# Side-chain swaps in a nanobody against a tail assembly chaperone

A phenylalanine projects from a helix of the target, a tail assembly chaperone from Microbacteriaceae, amid a site of mixed hydrophobic, amide and charged side chains. The binder is a nanobody of 117 residues.

Target: MATPKTKSEDPGYDFDNWTEDDETKAILAAVPDVRFIIVERRFVGRLTDGTIIEVPLALSLDEVDELQADYSTPVDQFKAILKKLGGEESAKDFSSRDMVEAAILAEKYFRTLQRVQQAAFPE

Starting binder: QVQLVESGGGLVQPGGSLRLSCAASRSLDDLYNMGWYRQAPGKERESVASHFFFLRPKYADSVKGRFTISRDNAKNTVYLQMNSLKPEDTAVYYCTTWAFGEFGASWGQGTQVTVSS

This is the structural model for those sequences.
């Protein structure tokens, strides 16, 4: 018979029965559920808590020039786009998000921009 | 994981030209961006040229009008055409990219460019 643990309060964590299958399922469930739709040439993203972040897919040449200040990560570039075109409140909210959630949204936006360009100039 | 292989470096006299190539192991359409950095001895690595797929190429002020980035999607290759080279352009040139679905940039091993009389 195994002896009970004698240390501090047991918070109910079950380290001894955690399997690789449990780990795999838990990791997949921890992936943020970030979705998007397109409305009238606007990218409308929904974060895990239901917060909506909206950014245009139609960028003017001047807006493109202003956004090409630095070579950066997708998250950093998306923050810059949000600040210029989506409003400072949306940019602040996005910057406070979990890194994986932020990355998913940013990548969905840039993939969408690329797909629009590819559809316009098929090759 | 994207692999990048640079080529085309070498020794050239001031005023000369070189074209650097960067072959990617993946379709360029799977990449968020691609770019060229350089690092001279004793200096920090600096951006030279970058191309975000949906934007126009961007260049460092020190190379504008002399360097041109381009791509060949069929060959999964990015180029840096360097004209009117100056001794100040002497550096190891690195190709870099960020692939969708990754949390880090991929870098090539670099190619040496030396501009000297």
């Amino acid at each position: 018979m195994a002896t009970p643990k004698t240390k501090s309060e047991d918070p109910g964590y079950d380290f001894d029965n955690w399997t690789e299958d449990d780990e795999t399922k838990a990791i997949l469930a921890a992936v943020p559920d970030v979705r998007f739709i397109i409305v009238e040439r606007r990218f409308v993203g929904r974060l895990t808590d239901g917060t909506i972040i909206e950014v245009p897919l139609a960028l003017s040449l001047d807006e493109v020039d202003e956004l090409q200040a630095d070579y950066s990560t997708p998250v950093d570039q998306f923050k810059a786009i949000l600040k210029k075109l989506g409003g400072e409140e949306s940019a602040k909210d996005f910057s406070s998000r979990d890194m994986v959630e932020a990355a998913i949204l940013a990548e969905k936006y840039f993939r969408t921009l690329q797909r629009v360009q590819q559809a316009a100039f098929p090759e | 994981q994207v692999q990048l292989v640079e080529s085309g470096g070498g020794l050239v006299q001031p005023g000369g030209s070189l074209r650097l190539s960067c072959a990617a192991s993946r379709s360029l359409d799977d990449l968020y961006n691609m770019g060229w950095y350089r690092q001279a001895p004793g200096k920090e690595r600096e951006s030279v040229a970058s191309h975000f797929f949906f934007l126009r190429p961007k260049y460092a002020d020190s190379v504008k009008g002399r360097f041109t980035i381009s791509r060949d999607n069929a060959k999964n290759t990015v180029y840096l055409q360097m004209n009117s080279l100056k001794p100040e352009d002497t550096a190891v040139y690195y190709c870099t990219t960020w692939a969708f679905g990754e949390f880090g940039a991929s870098w090539g091993q670099g190619t040496q460019v030396t501009v000297s009389s």

All structures and outcomes here are model predictions, and experiments might show different effects. Numbering is sequential along each chain, not by an antibody scheme. Each mutant is built on the running best and compared with it, and swaps always refer to binder residues.

## Arginine 56 to leucine, tryptophan 98 to serine, phenylalanine 100 to glutamate

This mutant is a much poorer predicted binder and cannot be placed reliably. The swaps remove Arg56's salt bridge to target Asp65 and two CDR3 rings: Trp98, on target Thr73 and Pro74, and Phe100, on target Glu107, Phe110, Arg111 and Gln114. Their separate costs are unknown.

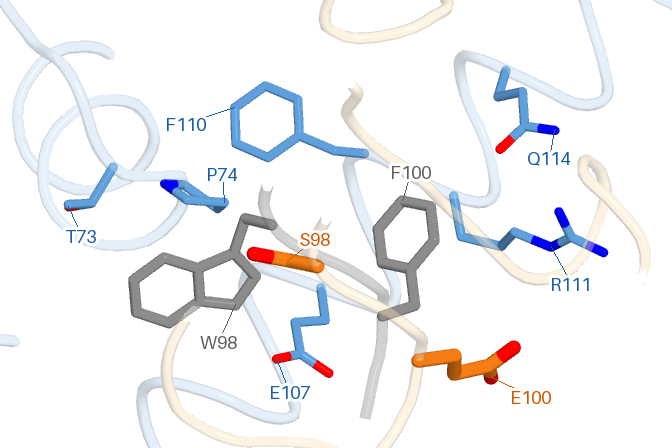
Phenylalanine 100 to glutamate and tryptophan 98 to serine near target Pro74 and Phe110, with old side chains gray, new ones orange and target residues blue. Only one of the repeated predictions is pictured each time, with dashes for its possible hydrogen bonds; the discussion ignores those that don't recur across predictions.

## Leucine 55 to phenylalanine, threonine 97 to methionine, phenylalanine 100 to serine

The modelled interface deteriorates, leaving no dependable pose. Before the swaps, Leu55 in CDR2 rests on target Val64, while Thr97 in CDR3 has no consistent contact. Losing the Phe100 ring is a plausible cause, though not isolated.

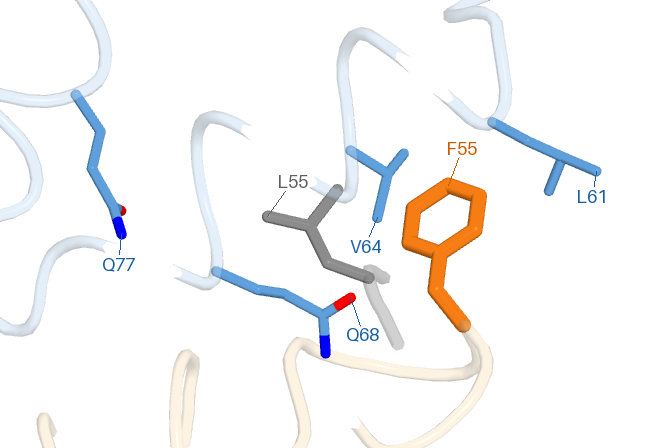
Leucine 55 to phenylalanine near target Leu61 and Val64.

## Phenylalanine 52 to isoleucine

This CDR2 swap gives a better predicted binder and becomes the running best. The ring lies against target Tyr71, whereas isoleucine only grazes Tyr71 and Gln77. Binder Phe54 gains contact with target Ile81, while binder Phe103 leaves target Met99. The smaller side chain may let its loop settle more favorably.

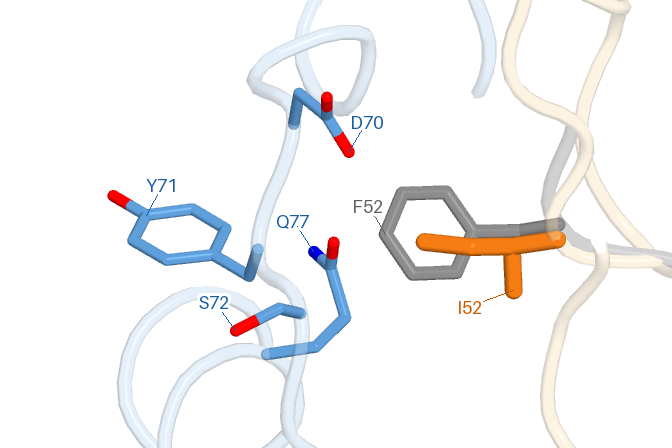
Phenylalanine 52 to isoleucine near target Tyr71 and Gln77.

## Phenylalanine 100 to arginine

The modelled interface deteriorates sharply, and the binder's placement becomes uncertain. Arginine could in principle pair with target Glu107, but it also brings positive charge toward Arg111 and offers no ring to Phe110.

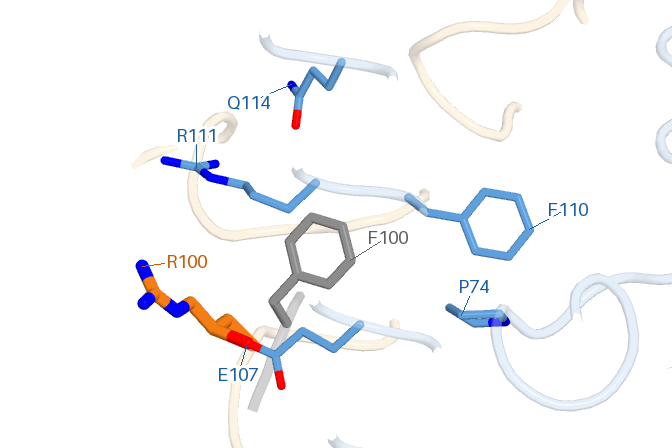
Phenylalanine 100 to arginine near target Glu107, Phe110 and Arg111.

## Phenylalanine 54 to tyrosine

The result is a poorer predicted binder. This CDR2 ring keeps target Phe110 and Leu113 but loses Leu59 and Ile81, although binder Lys58 gains a hydrogen bond to the target's Gln68 backbone. In this setting, the hydroxyl may fit badly among hydrophobic neighbors.

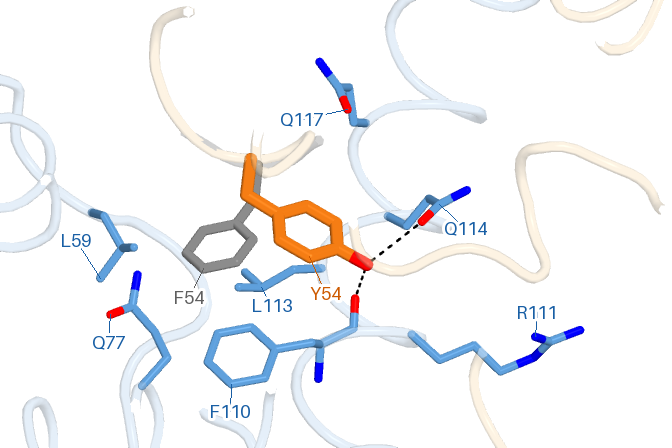
Phenylalanine 54 to tyrosine near target Leu59, Phe110 and Leu113.

## Tyrosine 32 to leucine

This CDR1 mutant is a far poorer predicted binder, with no reliable pose. Tyr32 covers target Thr73, Pro74 and Phe110 and hydrogen-bonds to the Tyr71 backbone. Leucine probably lacks the reach and flat face to span that patch.

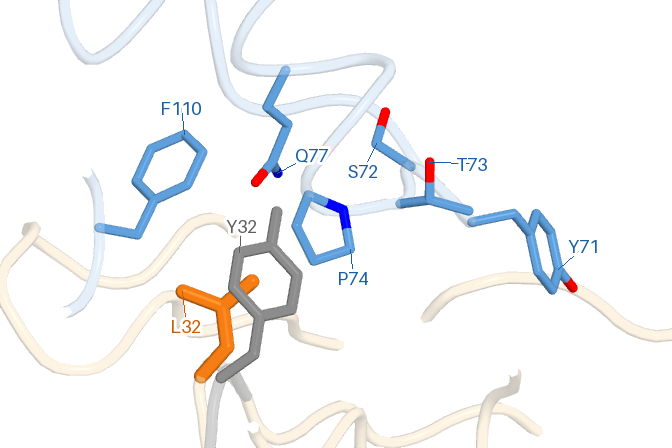
Tyrosine 32 to leucine near target Thr73, Pro74 and Phe110.

## Phenylalanine 100 to leucine

The modelled interface deteriorates greatly, and the model cannot settle on a placement. Leucine is hydrophobic and uncharged, so together with the arginine result this suggests that the surface of target Glu107, Phe110 and Arg111 needs the ring's shape.

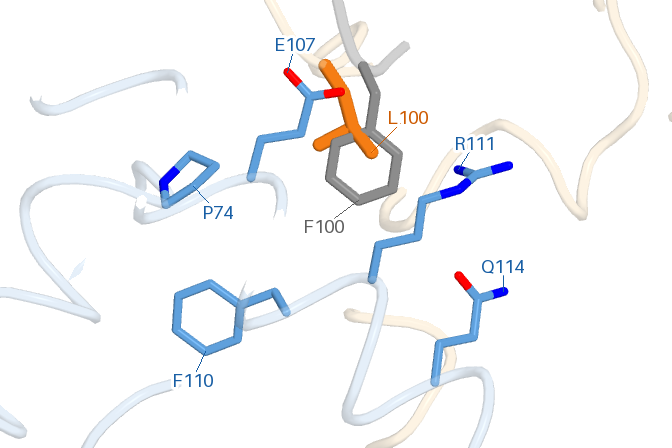
Phenylalanine 100 to leucine near target Glu107, Phe110 and Arg111.

## Tyrosine 32 to phenylalanine, phenylalanine 54 to tyrosine, leucine 55 to glycine

The modelled interface improves greatly, and all three swaps join Ile52 in the running best. Phe32 gives up the backbone hydrogen bond but keeps its packing and adds target Gln77. Tyr54 hydrogen-bonds to Gln77 and trades target Leu59 and Ile81 for Val64 and Gln114, retaining Phe110 and Leu113. Gly55 largely vacates target Val64 and Leu67.

Nearby, binder Ser50 gains a hydrogen bond to target Gln68, Ile52 packs against the same glutamine, and Lys58 forms a salt bridge with target Asp65. Since Tyr54 alone is unfavorable, its value appears to depend on context. Glycine may give it room, but no swap can be credited individually.

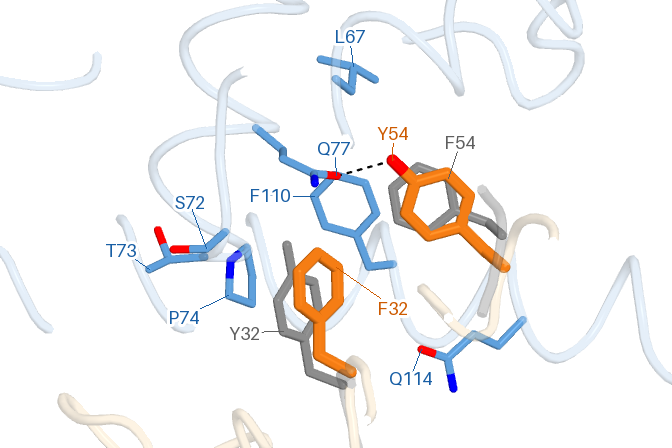
Phenylalanine 54 to tyrosine and tyrosine 32 to phenylalanine near target Pro74, Gln77 and Phe110.

## Isoleucine 52 to glycine

A poorer predicted binder results. Glycine scarcely reaches target Gln68, Ser50 loses its hydrogen bond there, and Tyr54 leaves target Leu113 and Gln114. New contacts, including binder Phe53 on target Phe110 and Leu113, do not compensate. Some bulk at 52 probably supports the loop.

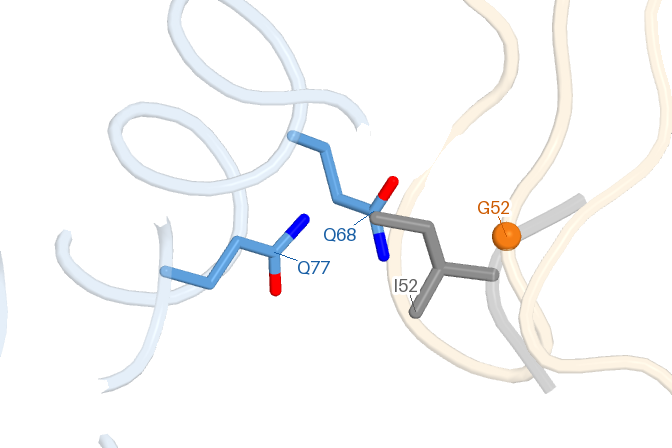
Isoleucine 52 to glycine near target Gln68 and Gln77.

## Tyrosine 54 to threonine

Here the modelled interface deteriorates markedly. Threonine keeps target Leu113 and Gln114 but loses Val64, Phe110 and the Gln77 hydrogen bond, presumably because it is too short. The Ser50 hydrogen bond and Lys58 salt bridge also disappear.

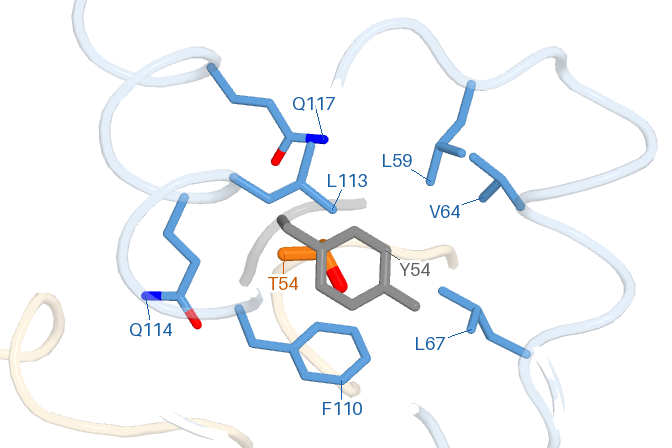
Tyrosine 54 to threonine near target Val64, Phe110 and Leu113.

## Glycine 101 to arginine

This CDR3 mutant is a much poorer predicted binder. Arginine keeps glycine's backbone hydrogen bond to target Glu107 and adds packing and a salt bridge, but sits close to target Arg111. Repulsion, or the loss of glycine's flexibility, may outweigh the new ion pair.

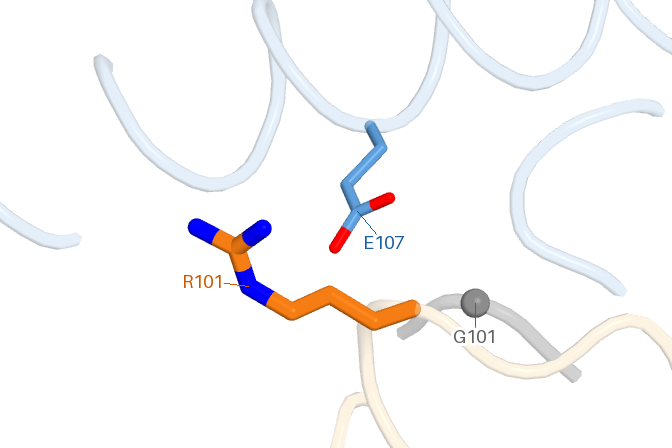
Glycine 101 to arginine beside target Glu107.

## Asparagine 33 to serine, tyrosine 54 to phenylalanine, arginine 56 to glycine

The modelled interface deteriorates severely. Position 33 in CDR1 only brushes target Ser72 either way. Phe54 loses target Gln114 and the Gln77 hydrogen bond, and Gly56 cannot pair with target Asp65. The Ser50 and Lys58 bonds go too, suggesting a wider loss of CDR2's polar anchoring.

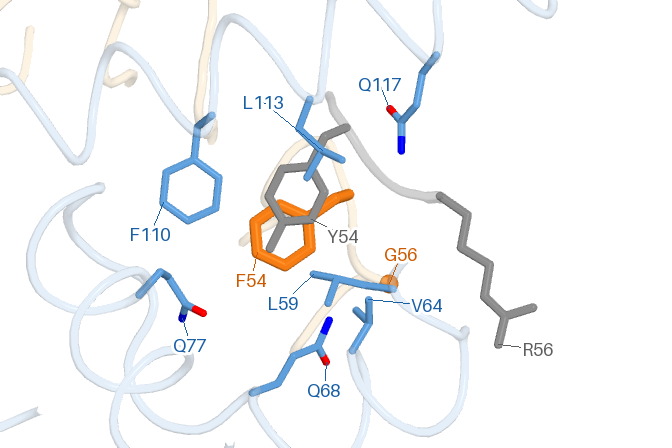
Tyrosine 54 to phenylalanine and arginine 56 to glycine near target Val64, Gln68 and Gln77.

## Asparagine 33 to tyrosine, tyrosine 54 to phenylalanine, arginine 56 to proline

This combination is a far poorer predicted binder. Tyr33 gains target Tyr71 and Phe54 reaches target Leu67, but the hydrogen bond to Gln77 and both salt bridges to Asp65 vanish. The new packing seems a poor substitute for those polar bonds.

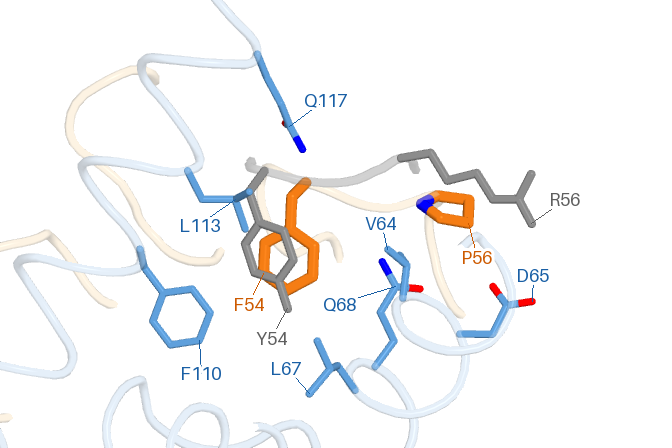
Tyrosine 54 to phenylalanine and arginine 56 to proline near target Asp65, Leu67 and Phe110.

## Leucine 31 to isoleucine, phenylalanine 32 to tyrosine, phenylalanine 53 to tyrosine

Though conservative, these swaps make a much poorer predicted binder. Tyr32 hydrogen-bonds to target Gln77 and Tyr53 adds target Gln118, but position 31 in CDR1 loses its backbone hydrogen bond to target Gln114. The Ser50 and Lys58 bonds also break, and the responsible swap is unclear.

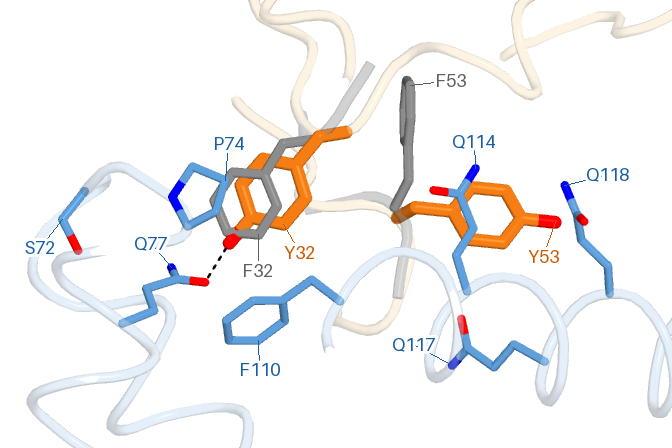
Phenylalanine 32 to tyrosine and phenylalanine 53 to tyrosine near target Gln77, Gln114 and Gln118.

## Tyrosine 54 to phenylalanine, arginine 56 to proline, lysine 58 to threonine

The modelled interface deteriorates steeply. Pro56 makes a backbone hydrogen bond to target Gln68 and Thr58 still lies against it, but neither offers Asp65 a positive charge. Phe54 also lacks the hydroxyl for target Gln77, so either loss could be responsible.

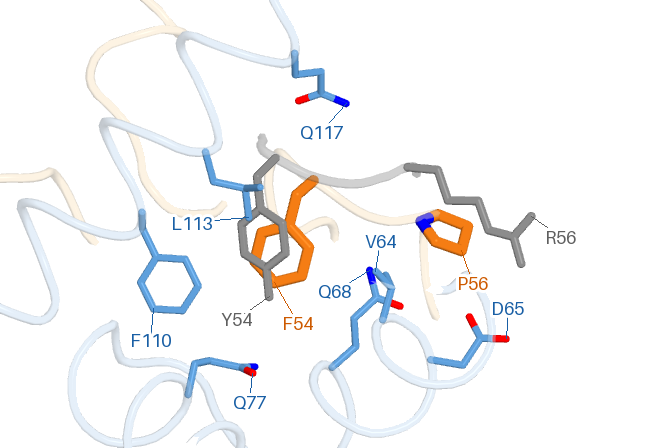
Tyrosine 54 to phenylalanine and arginine 56 to proline near target Asp65, Gln68 and Gln77.

## Asparagine 33 to tyrosine, isoleucine 52 to phenylalanine, lysine 58 to threonine

The mutant is a poorer predicted binder. Tyr33 finds no lasting partner, Phe52 spreads across target Gln68, Ser72 and Gln77, and Thr58 forfeits the Asp65 salt bridge. Ser50 loses its hydrogen bond and Tyr54 shifts off target Leu113 and Gln114, perhaps crowded by the ring at 52.

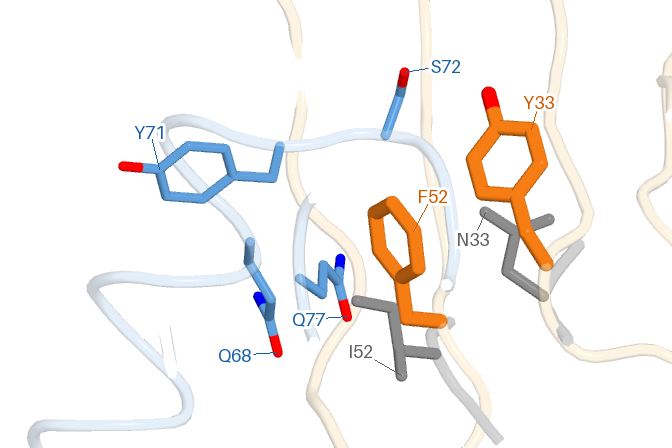
Isoleucine 52 to phenylalanine and asparagine 33 to tyrosine near target Gln68, Ser72 and Gln77.

## The resulting design

The best design overall carries tyrosine 32 to phenylalanine, phenylalanine 52 to isoleucine, phenylalanine 54 to tyrosine and leucine 55 to glycine. It is a far better predicted binder than the start, with a confidently modelled interface.

Final binder: QVQLVESGGGLVQPGGSLRLSCAASRSLDDLFNMGWYRQAPGKERESVASHIFYGRPKYADSVKGRFTISRDNAKNTVYLQMNSLKPEDTAVYYCTTWAFGEFGASWGQGTQVTVSS

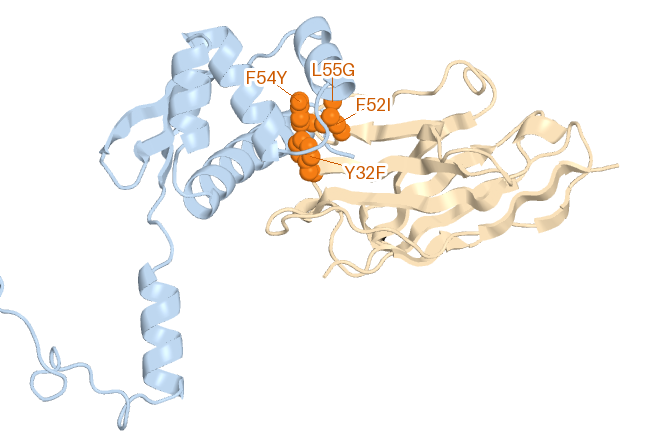
The whole final complex, with the target pale blue, the binder pale orange and side chains that differ from the start as orange spheres.

## What the predictions favor

The predictions favor aromatic rings at binder positions 32, 54 and 100, gathered around target Phe110. Position 100 does best as phenylalanine. Phe32 and Tyr54 are favored in combination with Gly55, where the tyrosine hydroxyl reaches target Gln77. Position 52 suits a mid-sized hydrophobic side chain, and 101 suits glycine.

Around this core, the favored design keeps Arg56 and Lys58 paired with target Asp65, Ser50 bonded to Gln68, Leu31's backbone bonded to Gln114, and Trp98 on Thr73 and Pro74, although none of these is tested alone. The changes to avoid are non-aromatic replacements for the three rings, arginine near target Arg111, and combinations that trade CDR2's polar bonds for extra packing.